Biochemist: The target is a DinB-like domain-containing protein from Dictyobacter: MLTTLEHVQAILSTTPERWQRLVSTLPADLLSRQPAPGEWSALGCLQHILNAERALFPVRVHSFLDGQNFTDFDPQQRIEDADLQTPEQQVAAFTRYRQENLTMIAQLKEKDLQRTVQHPKLGTVCLAQMLRTWAAHDLNHTVQAERALMQPFIVDCGPWHTFFKDHEVDGAQA
The starting design is a 64-residue minibinder: GLKKLMEELMKELKKMEDPKEMKKFIQEAAEIEKEITDPEEIKEFQEFIEEMTDYLNYSAGSPI

The predicted pose of the binder on its target:
Amino acid sequence: MLTTLEHVQAILSTTPERWQRLVSTLPADLLSRQPAPGEWSALGCLQHILNAERALFPVRVHSFLDGQNFTDFDPQQRIEDADLQTPEQQVAAFTRYRQENLTMIAQLKEKDLQRTVQHPKLGTVCLAQMLRTWAAHDLNHTVQAERALMQPFIVDCGPWHTFFKDHEVDGAQA
Amino acid sequence: GLKKLMEELMKELKKMEDPKEMKKFIQEAAEIEKEITDPEEIKEFQEFIEEMTDYLNYSAGSPI
């Protein structure tokens, strides 16, 4: 229980700095490149985790605390805020939401982790499971973004190509 | 025309459950762009392929 909360907080704390480095350093065409139809770019992954950070996870923590069941989340909502048009603005907003959410998580009590609600598709879920999901969600979309960034390098790295076959995205051609 | 084709493609995608089959379907649908010559229709179709991409990733990758 304590170990779960500590591990979740640790993982969640790393995400803003990873994205700050990527956005500040990488060329825009690499960040925005979709590796294939059906695959998000690195920026697509960022926009998704930003939407989840502002509109999904904190709302769901409060649902557990208030005993309110979940409703569906639409990850396809576009970011239409004029202050969130550039990757830098998106990372800055993500960073601010993450800090607010980490402050909220730090206030949770051990007894809160066992609180349950109904998910419309998954049935009965508890807050501990959702906190683990939050950390896994960060990592899942970080891996997805890294895999997207990797594609132009591995498809044309000559004799080293076979070492990266497990990371190739189907349909990723130069 | 193109709008009817896009509606039919999205309808077919929504019937699928296997993410690998859905991705292959999107990739095959994306090849239709080669048959489109009007620049405005090409842009519209590219945006549509992005819509299909978002649907797949929502349905298969993040059911939270």
């Amino acid at each position: 229980m304590l170990t779960t909360l500590e591990h979740v907080q640790a993982i969640l704390s790393t995400t803003p700095e990873r994205w700050q480095r990527l956005v500040s350093t990488l060329p825009a065409d690499l960040l925005s490149r979709q590796p294939a139809p059906g695959e998000w770019s690195a920026l697509g992954c960022l926009q998704h985790i930003l939407n989840a950070e502002r509109a999904l996870f904190p709302v769901r923590v409060h649902s557990f605390l208030d005993g309110q069941n979940f409703t569906d989340f639409d990850p396809q909502q576009r970011i239409e805020d004029a202050d969130l048009q550039t990757p830098e603005q998106q990372v800055a907003a993500f960073t601010r939401y993450r800090q607010e959410n980490l402050t909220m998580i730090a206030q949770l009590k051990e007894k809160d982790l066992q609180r349950t609600v109904q998910h419309p598709k998954l049935g009965t879920v508890c807050l501990a499971q959702m906190l683990r999901t939050w950390a896994a969600h960060d990592l899942n979309h970080t891996v997805q973004a890294e895999r997207a960034l990797m594609q132009p390098f591995i498809v044309d790295c000559g004799p080293w190509h076979t070492f990266f076959k497990d990371h190739e995205v189907d349909g990723a051609q130069a | 025309g193109l709008k009817k084709l896009m509606e039919e493609l999205m309808k077919e995608l929504k019937k699928m459950e296997d993410p690998k089959e859905m991705k292959k379907f999107i990739q095959e649908a994306a090849e239709i762009e080669k048959e489109i010559t009007d620049p405005e229709e090409i842009k519209e179709f590219q945006e549509f392929i992005e819509e299909m991409t978002d649907y797949l990733n929502y349905s298969a990758g993040s059911p939270i």
Where do they meet?

Structural biologist: The binder's second and third helices lie against the target's Pro37 to Trp40 loop, with the third reaching toward target Pro75 and Gln76. The binder's final residue, Ile64, rests on target Leu56, Phe57 and His137. All structures and outcomes here are computed and experimentally untested.

Biochemist: Taking the best design so far as the reference each time, is A30M/E51I/N57K/P63I expected to keep, gain or lose binding?

Structural biologist: Likely to lose it, and no reliable pose emerges. In the reference, binder Asn57 hydrogen-bonds to the target's Gly38 backbone and Gln144 while packing on Trp40. Lysine may fit poorly there, although the other mutations could also be responsible.

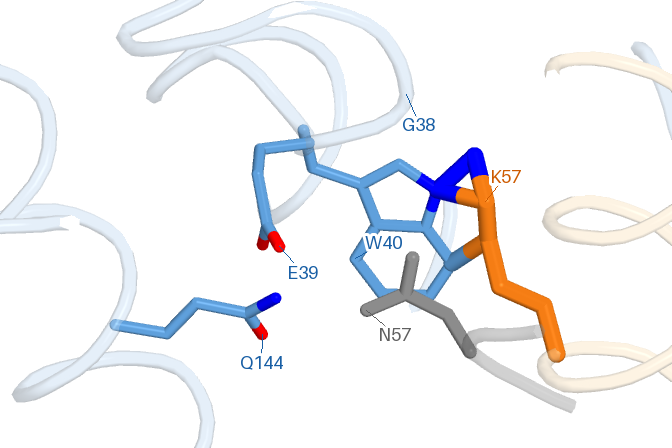
N57K near target Gly38, Glu39, Trp40 and Gln144, with the old side chain gray, the new one orange and target residues blue. Dashes in these pictures mark polar contacts in a single prediction; the text follows the consensus of the predictions, so the two can differ.

Biochemist: How would E50D change the interaction?

Structural biologist: It is predicted to strengthen it, so this becomes the reference. Both acids, on the binder's third helix, only graze target Gln34, leaving the gain unexplained.

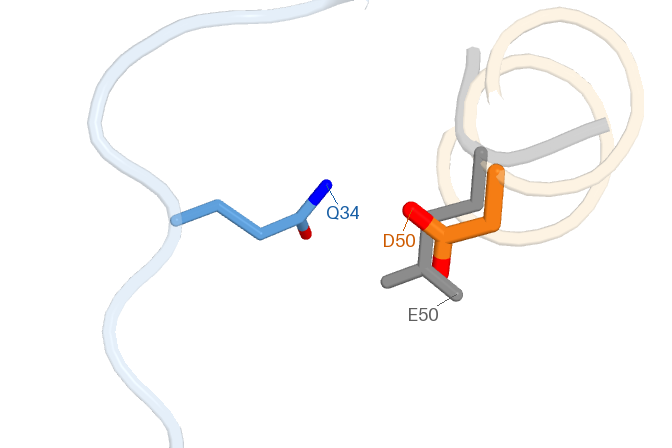
E50D beside target Gln34.

Biochemist: Is A30L a stronger or weaker binder?

Structural biologist: Weaker, by prediction. Leucine still packs on target Pro37, and binder Gln27 gains a hydrogen bond to that proline's backbone. However, binder Ile26 leaves Pro37, and binder Thr53 loses its bond to the target's Gly38 backbone. The larger side chain probably shifts the helices against this loop.

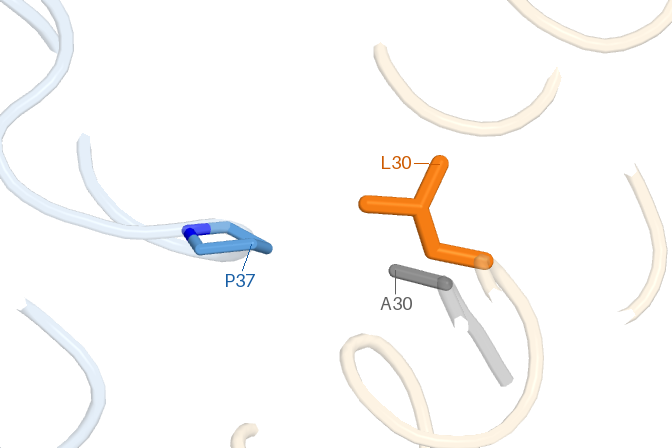
A30L beside target Pro37.

Biochemist: Does Y55D/L56N retain less affinity?

Structural biologist: Yes, less is expected, and its placement is uncertain. Binder Tyr55 lay against target Gln76, while binder Leu56 brushed target Gly38. Small polar replacements remove hydrophobic surface and may destabilize the third helix.

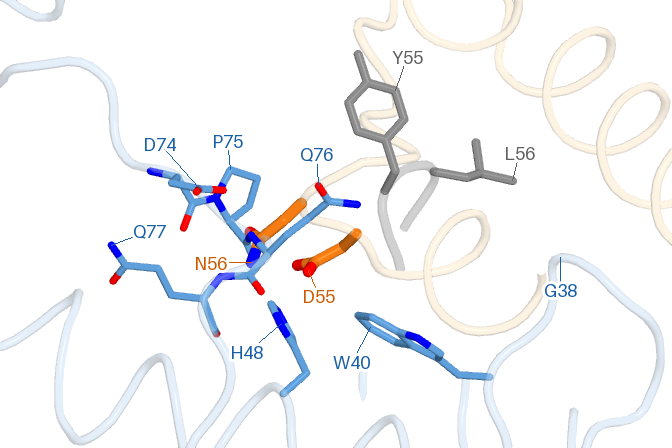
Y55D/L56N laid onto the earlier pose, near target Gly38, Trp40, Pro75 and Gln76.

Biochemist: Does Q27R/D50Q/Y58D damage the interface?

Structural biologist: No, predicted binding benefits, and all three carry forward. Binder Arg27 packs on target Pro37 and Asp170, giving up glutamine's backbone bond to the latter but bringing a complementary charge. Binder Gln50 reaches far enough to hydrogen-bond to target Gln34. At binder position 58, tyrosine covered target Trp40, His48, Pro75 and Gln76; aspartate keeps Trp40 and hydrogen-bonds to His48. Their contributions cannot be separated.

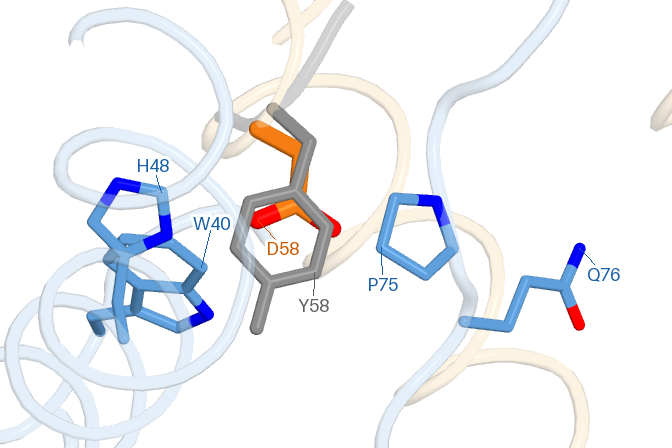
Y58D among target Trp40, His48, Pro75 and Gln76.

Biochemist: Should K23P/Q50I/P63K keep, gain or lose binding?

Structural biologist: A large loss is predicted, with no dependable pose. Proline removes binder Lys23's salt bridge to target Glu39 and may distort the second helix. Isoleucine cannot hydrogen-bond to target Gln34, and the new lysine might be repelled by target Lys121.

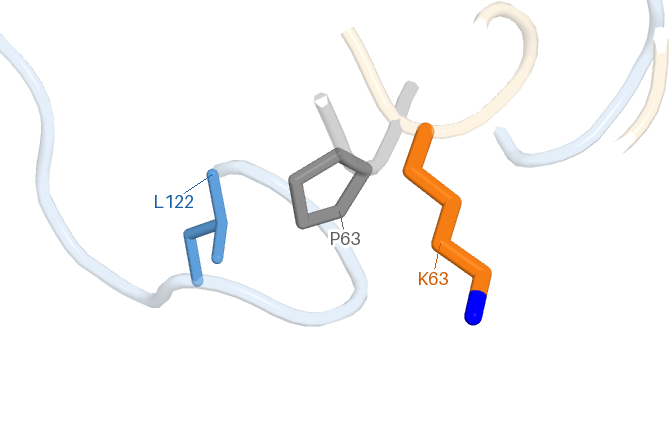
P63K beside target Leu122.

Biochemist: What would D54S/N57L do to the interaction?

Structural biologist: Weaken it greatly, according to the prediction, which cannot settle on a pose. Binder Asp54 hydrogen-bonded to target Trp40, which serine may not reach. Leucine lacks the amide that binder Asn57 offered target Gly38 and Gln144.

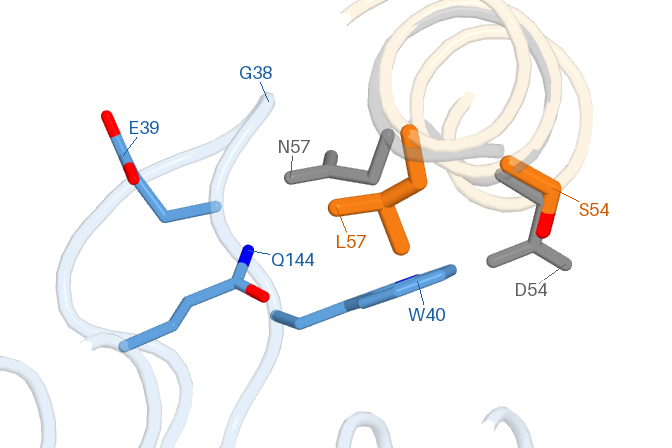
D54S/N57L laid onto the earlier pose, near target Gly38, Glu39, Trp40 and Gln144.

Biochemist: Is I49L/E51W/G61D/P63F stronger or weaker?

Structural biologist: Stronger as modelled, making it the new reference. Binder Gly61 had no lasting contact, whereas aspartate hydrogen-bonds to target His48 and His137 and packs on target Leu56 and Pro75. Binder Phe63 packs on target Lys121 and bonds through its backbone to target His119, which proline only skimmed. Binder Leu49 and Trp51 contact little, while binder Gln50 and Ile64 lose bonds to target Gln34 and His119, respectively. The new contacts near the binder's end plausibly drive the gain, though none is tested alone.

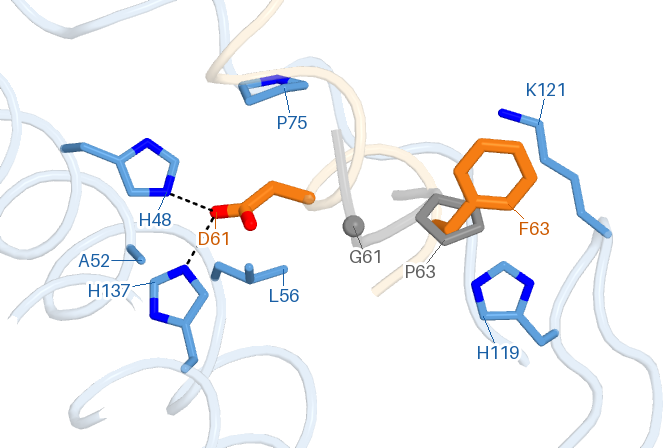
G61D/P63F near target His48, His119, Lys121 and His137, with the old binder laid onto the new pose.

Biochemist: Does I26V/L56F/N57H/I64G hold less affinity?

Structural biologist: Yes, far less is predicted, and no convincing pose remains. Glycine removes the side chain with which binder Ile64 covered target Leu56, Phe57, Met130 and Thr133. Valine trims the binder's packing on target Pro37 and Gly38, while the bulkier phenylalanine and histidine may crowd that loop.

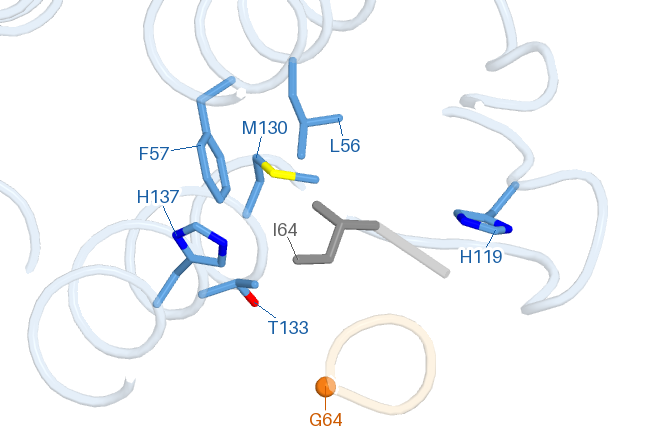
I64G laid onto the earlier pose, near target Leu56, Phe57, Met130 and Thr133.

Biochemist: Does P19V/W51E/D61E/F63E harm the interface?

Structural biologist: Yes, binding likely suffers. Binder Glu61 adds a hydrogen bond to target His141, and binder Glu63 forms a salt bridge with target Lys121. Yet position 61 stops packing on target Leu56 and Pro75, and binder Tyr55 leaves target Gln76. Binder Val19 and Glu51 make no steady contact. The added polar contacts may not repay the lost packing.

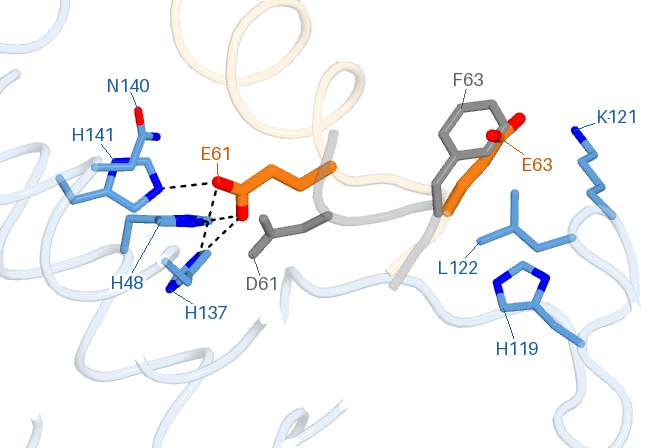
D61E/F63E near target His48, Lys121, His137 and His141.

Biochemist: Is E17K expected to keep, gain or lose binding?

Structural biologist: Likely to keep it, so the reference stands. This binder loop position stays off the target with either charge.

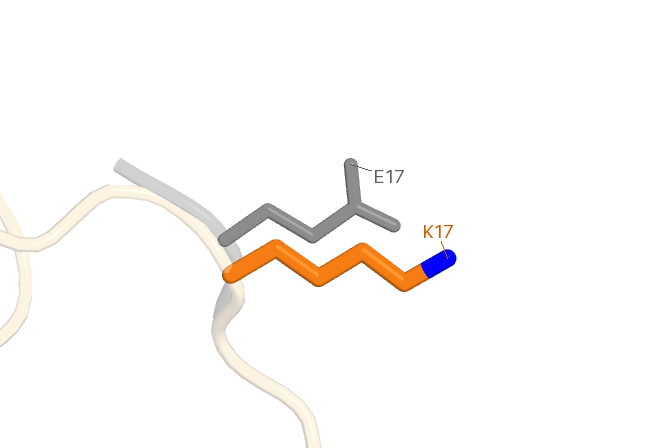
E17K, with no target residue close enough to draw.

Biochemist: How would L56I affect the interaction?

Structural biologist: It likely wouldn't change it, and it is not adopted. Both similarly sized side chains just brush target Gly38. Binder Gln50 regains target Gln34 and binder Asp61 touches target Phe73, without evident benefit.

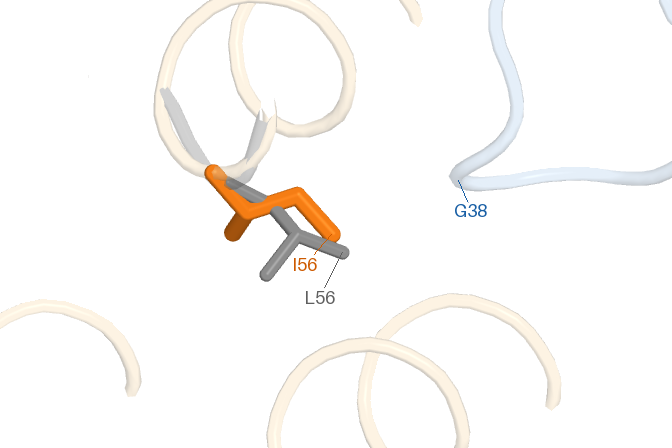
L56I beside target Gly38.

Biochemist: Is S62D/I64L a stronger or weaker binder?

Structural biologist: Predicted to be weaker. Binder Ser62 packed on target Pro75, which aspartate only grazes. Binder Leu64 keeps target Leu56 and the backbone bond to target Arg60 but loses target Phe57, Met130 and Thr133. Isoleucine's branching may suit this patch better, though the aspartate could share the blame.

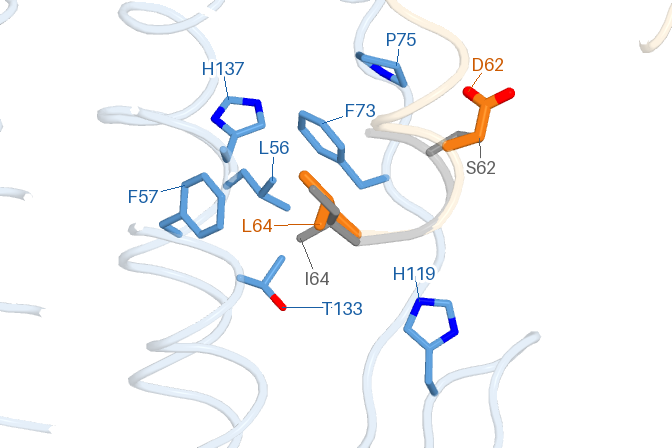
S62D/I64L near target Leu56, Phe57, Pro75 and Thr133.

Biochemist: Does D54N/L56K/D61S/F63W retain less affinity?

Structural biologist: Yes, less is expected. Binder Asn54 still bonds to target Trp40, binder Lys56 gains a salt bridge with target Glu39, and binder Trp63 adds packing on target Leu122. But binder Ser61 keeps only the bond to target His48, losing His137 and aspartate's packing, and binder Thr53 loses its bond to target Gly38. Those losses probably outweigh the gains.

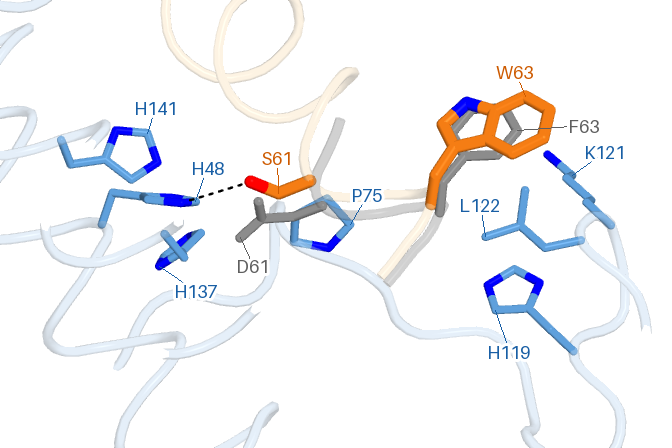
D61S/F63W near target His48, Lys121, Leu122 and His137.

Biochemist: Does R27M/Y55F damage the interface?

Structural biologist: No, binding likely holds, and the reference stays. Binder Met27 packs on target Pro37 where arginine touched target Asp170, whose backbone now bonds to binder Lys23. Binder Phe55 packs on target Gln76 as tyrosine did, suggesting the hydroxyl is dispensable.

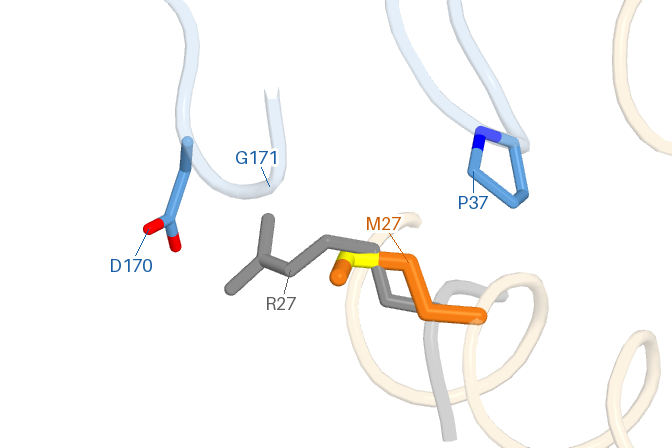
R27M near target Pro37, Asp170 and Gly171.

Biochemist: Should P39E keep, gain or lose binding?

Structural biologist: Keep it, by prediction, so it is not carried forward. Neither proline nor glutamate at this position in the binder's third helix engages the target.

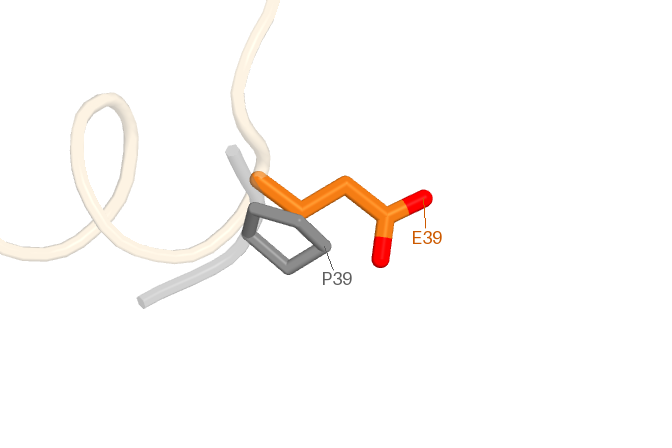
P39E, with no target residue close enough to draw.

Biochemist: How would S59W/A60G change the interaction?

Structural biologist: It is predicted to strengthen it, and both mutations stay. Neither binder position steadily contacts the target before or after, although binder Gln50 recovers its hydrogen bond to target Gln34. That bond also returned with L56I without benefit, so the contacts do not explain this gain.

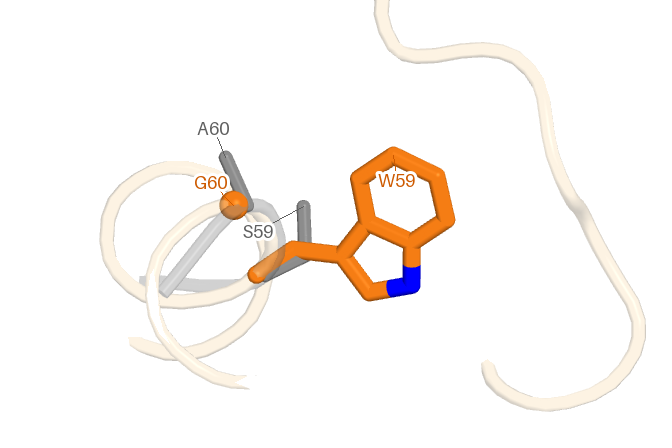
S59W/A60G, with no target residue close enough to draw.

Biochemist: Which design comes out best overall?

Structural biologist: That last variant, which carries Q27R/I49L/E50Q/E51W/Y58D/S59W/A60G/G61D/P63F relative to the start. Its predicted binding is far better than the starting design's, and its interface is confidently modelled.
Its sequence is: GLKKLMEELMKELKKMEDPKEMKKFIREAAEIEKEITDPEEIKEFQEFLQWMTDYLNDWGDSFI

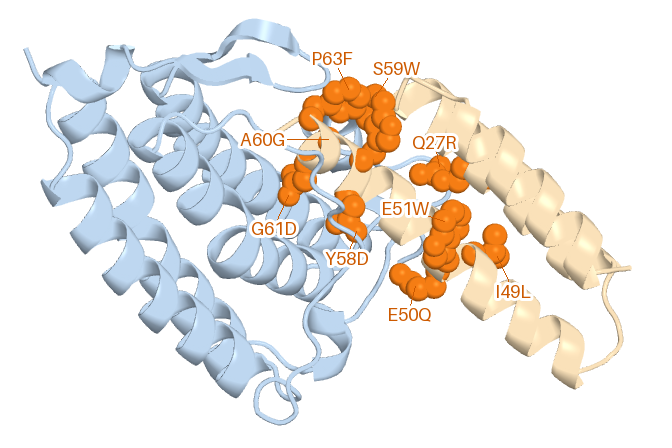
The final complex, with the target pale blue, the binder pale orange and side chains that differ from the start as orange spheres.

Biochemist: So what does this target want from a binder?

Structural biologist: The predictions favor a close fit around the target's Pro37 to Trp40 loop. On the binder, that means a small Ala30, hydrophobic Ile26, Lys23 paired with target Glu39, and hydrogen bonding from Thr53, Asp54 and Asn57. Binder Arg27 forms salt bridges with target Glu39 and Asp170 in the final model, though methionine appears tolerated.

Farther along, they favor short acids at binder positions 58 and 61, facing target His48, with the first also pairing with target Arg78 and the second reaching target His137. Aromatic rings suit binder positions 55 and 63, against target Gln76 and Lys121. Binder Ser62 fits against target Pro75, and Ile64 covers the largely hydrophobic patch around target Leu56, Phe57 and Met130.

They disfavor extra bulk at binder position 30 and trading packing for added salt bridges. Every variant replacing binder Asn57, Asp61 or Ile64 also fares worse, always alongside other mutations, so those residues are best preserved even though their individual importance remains an inference.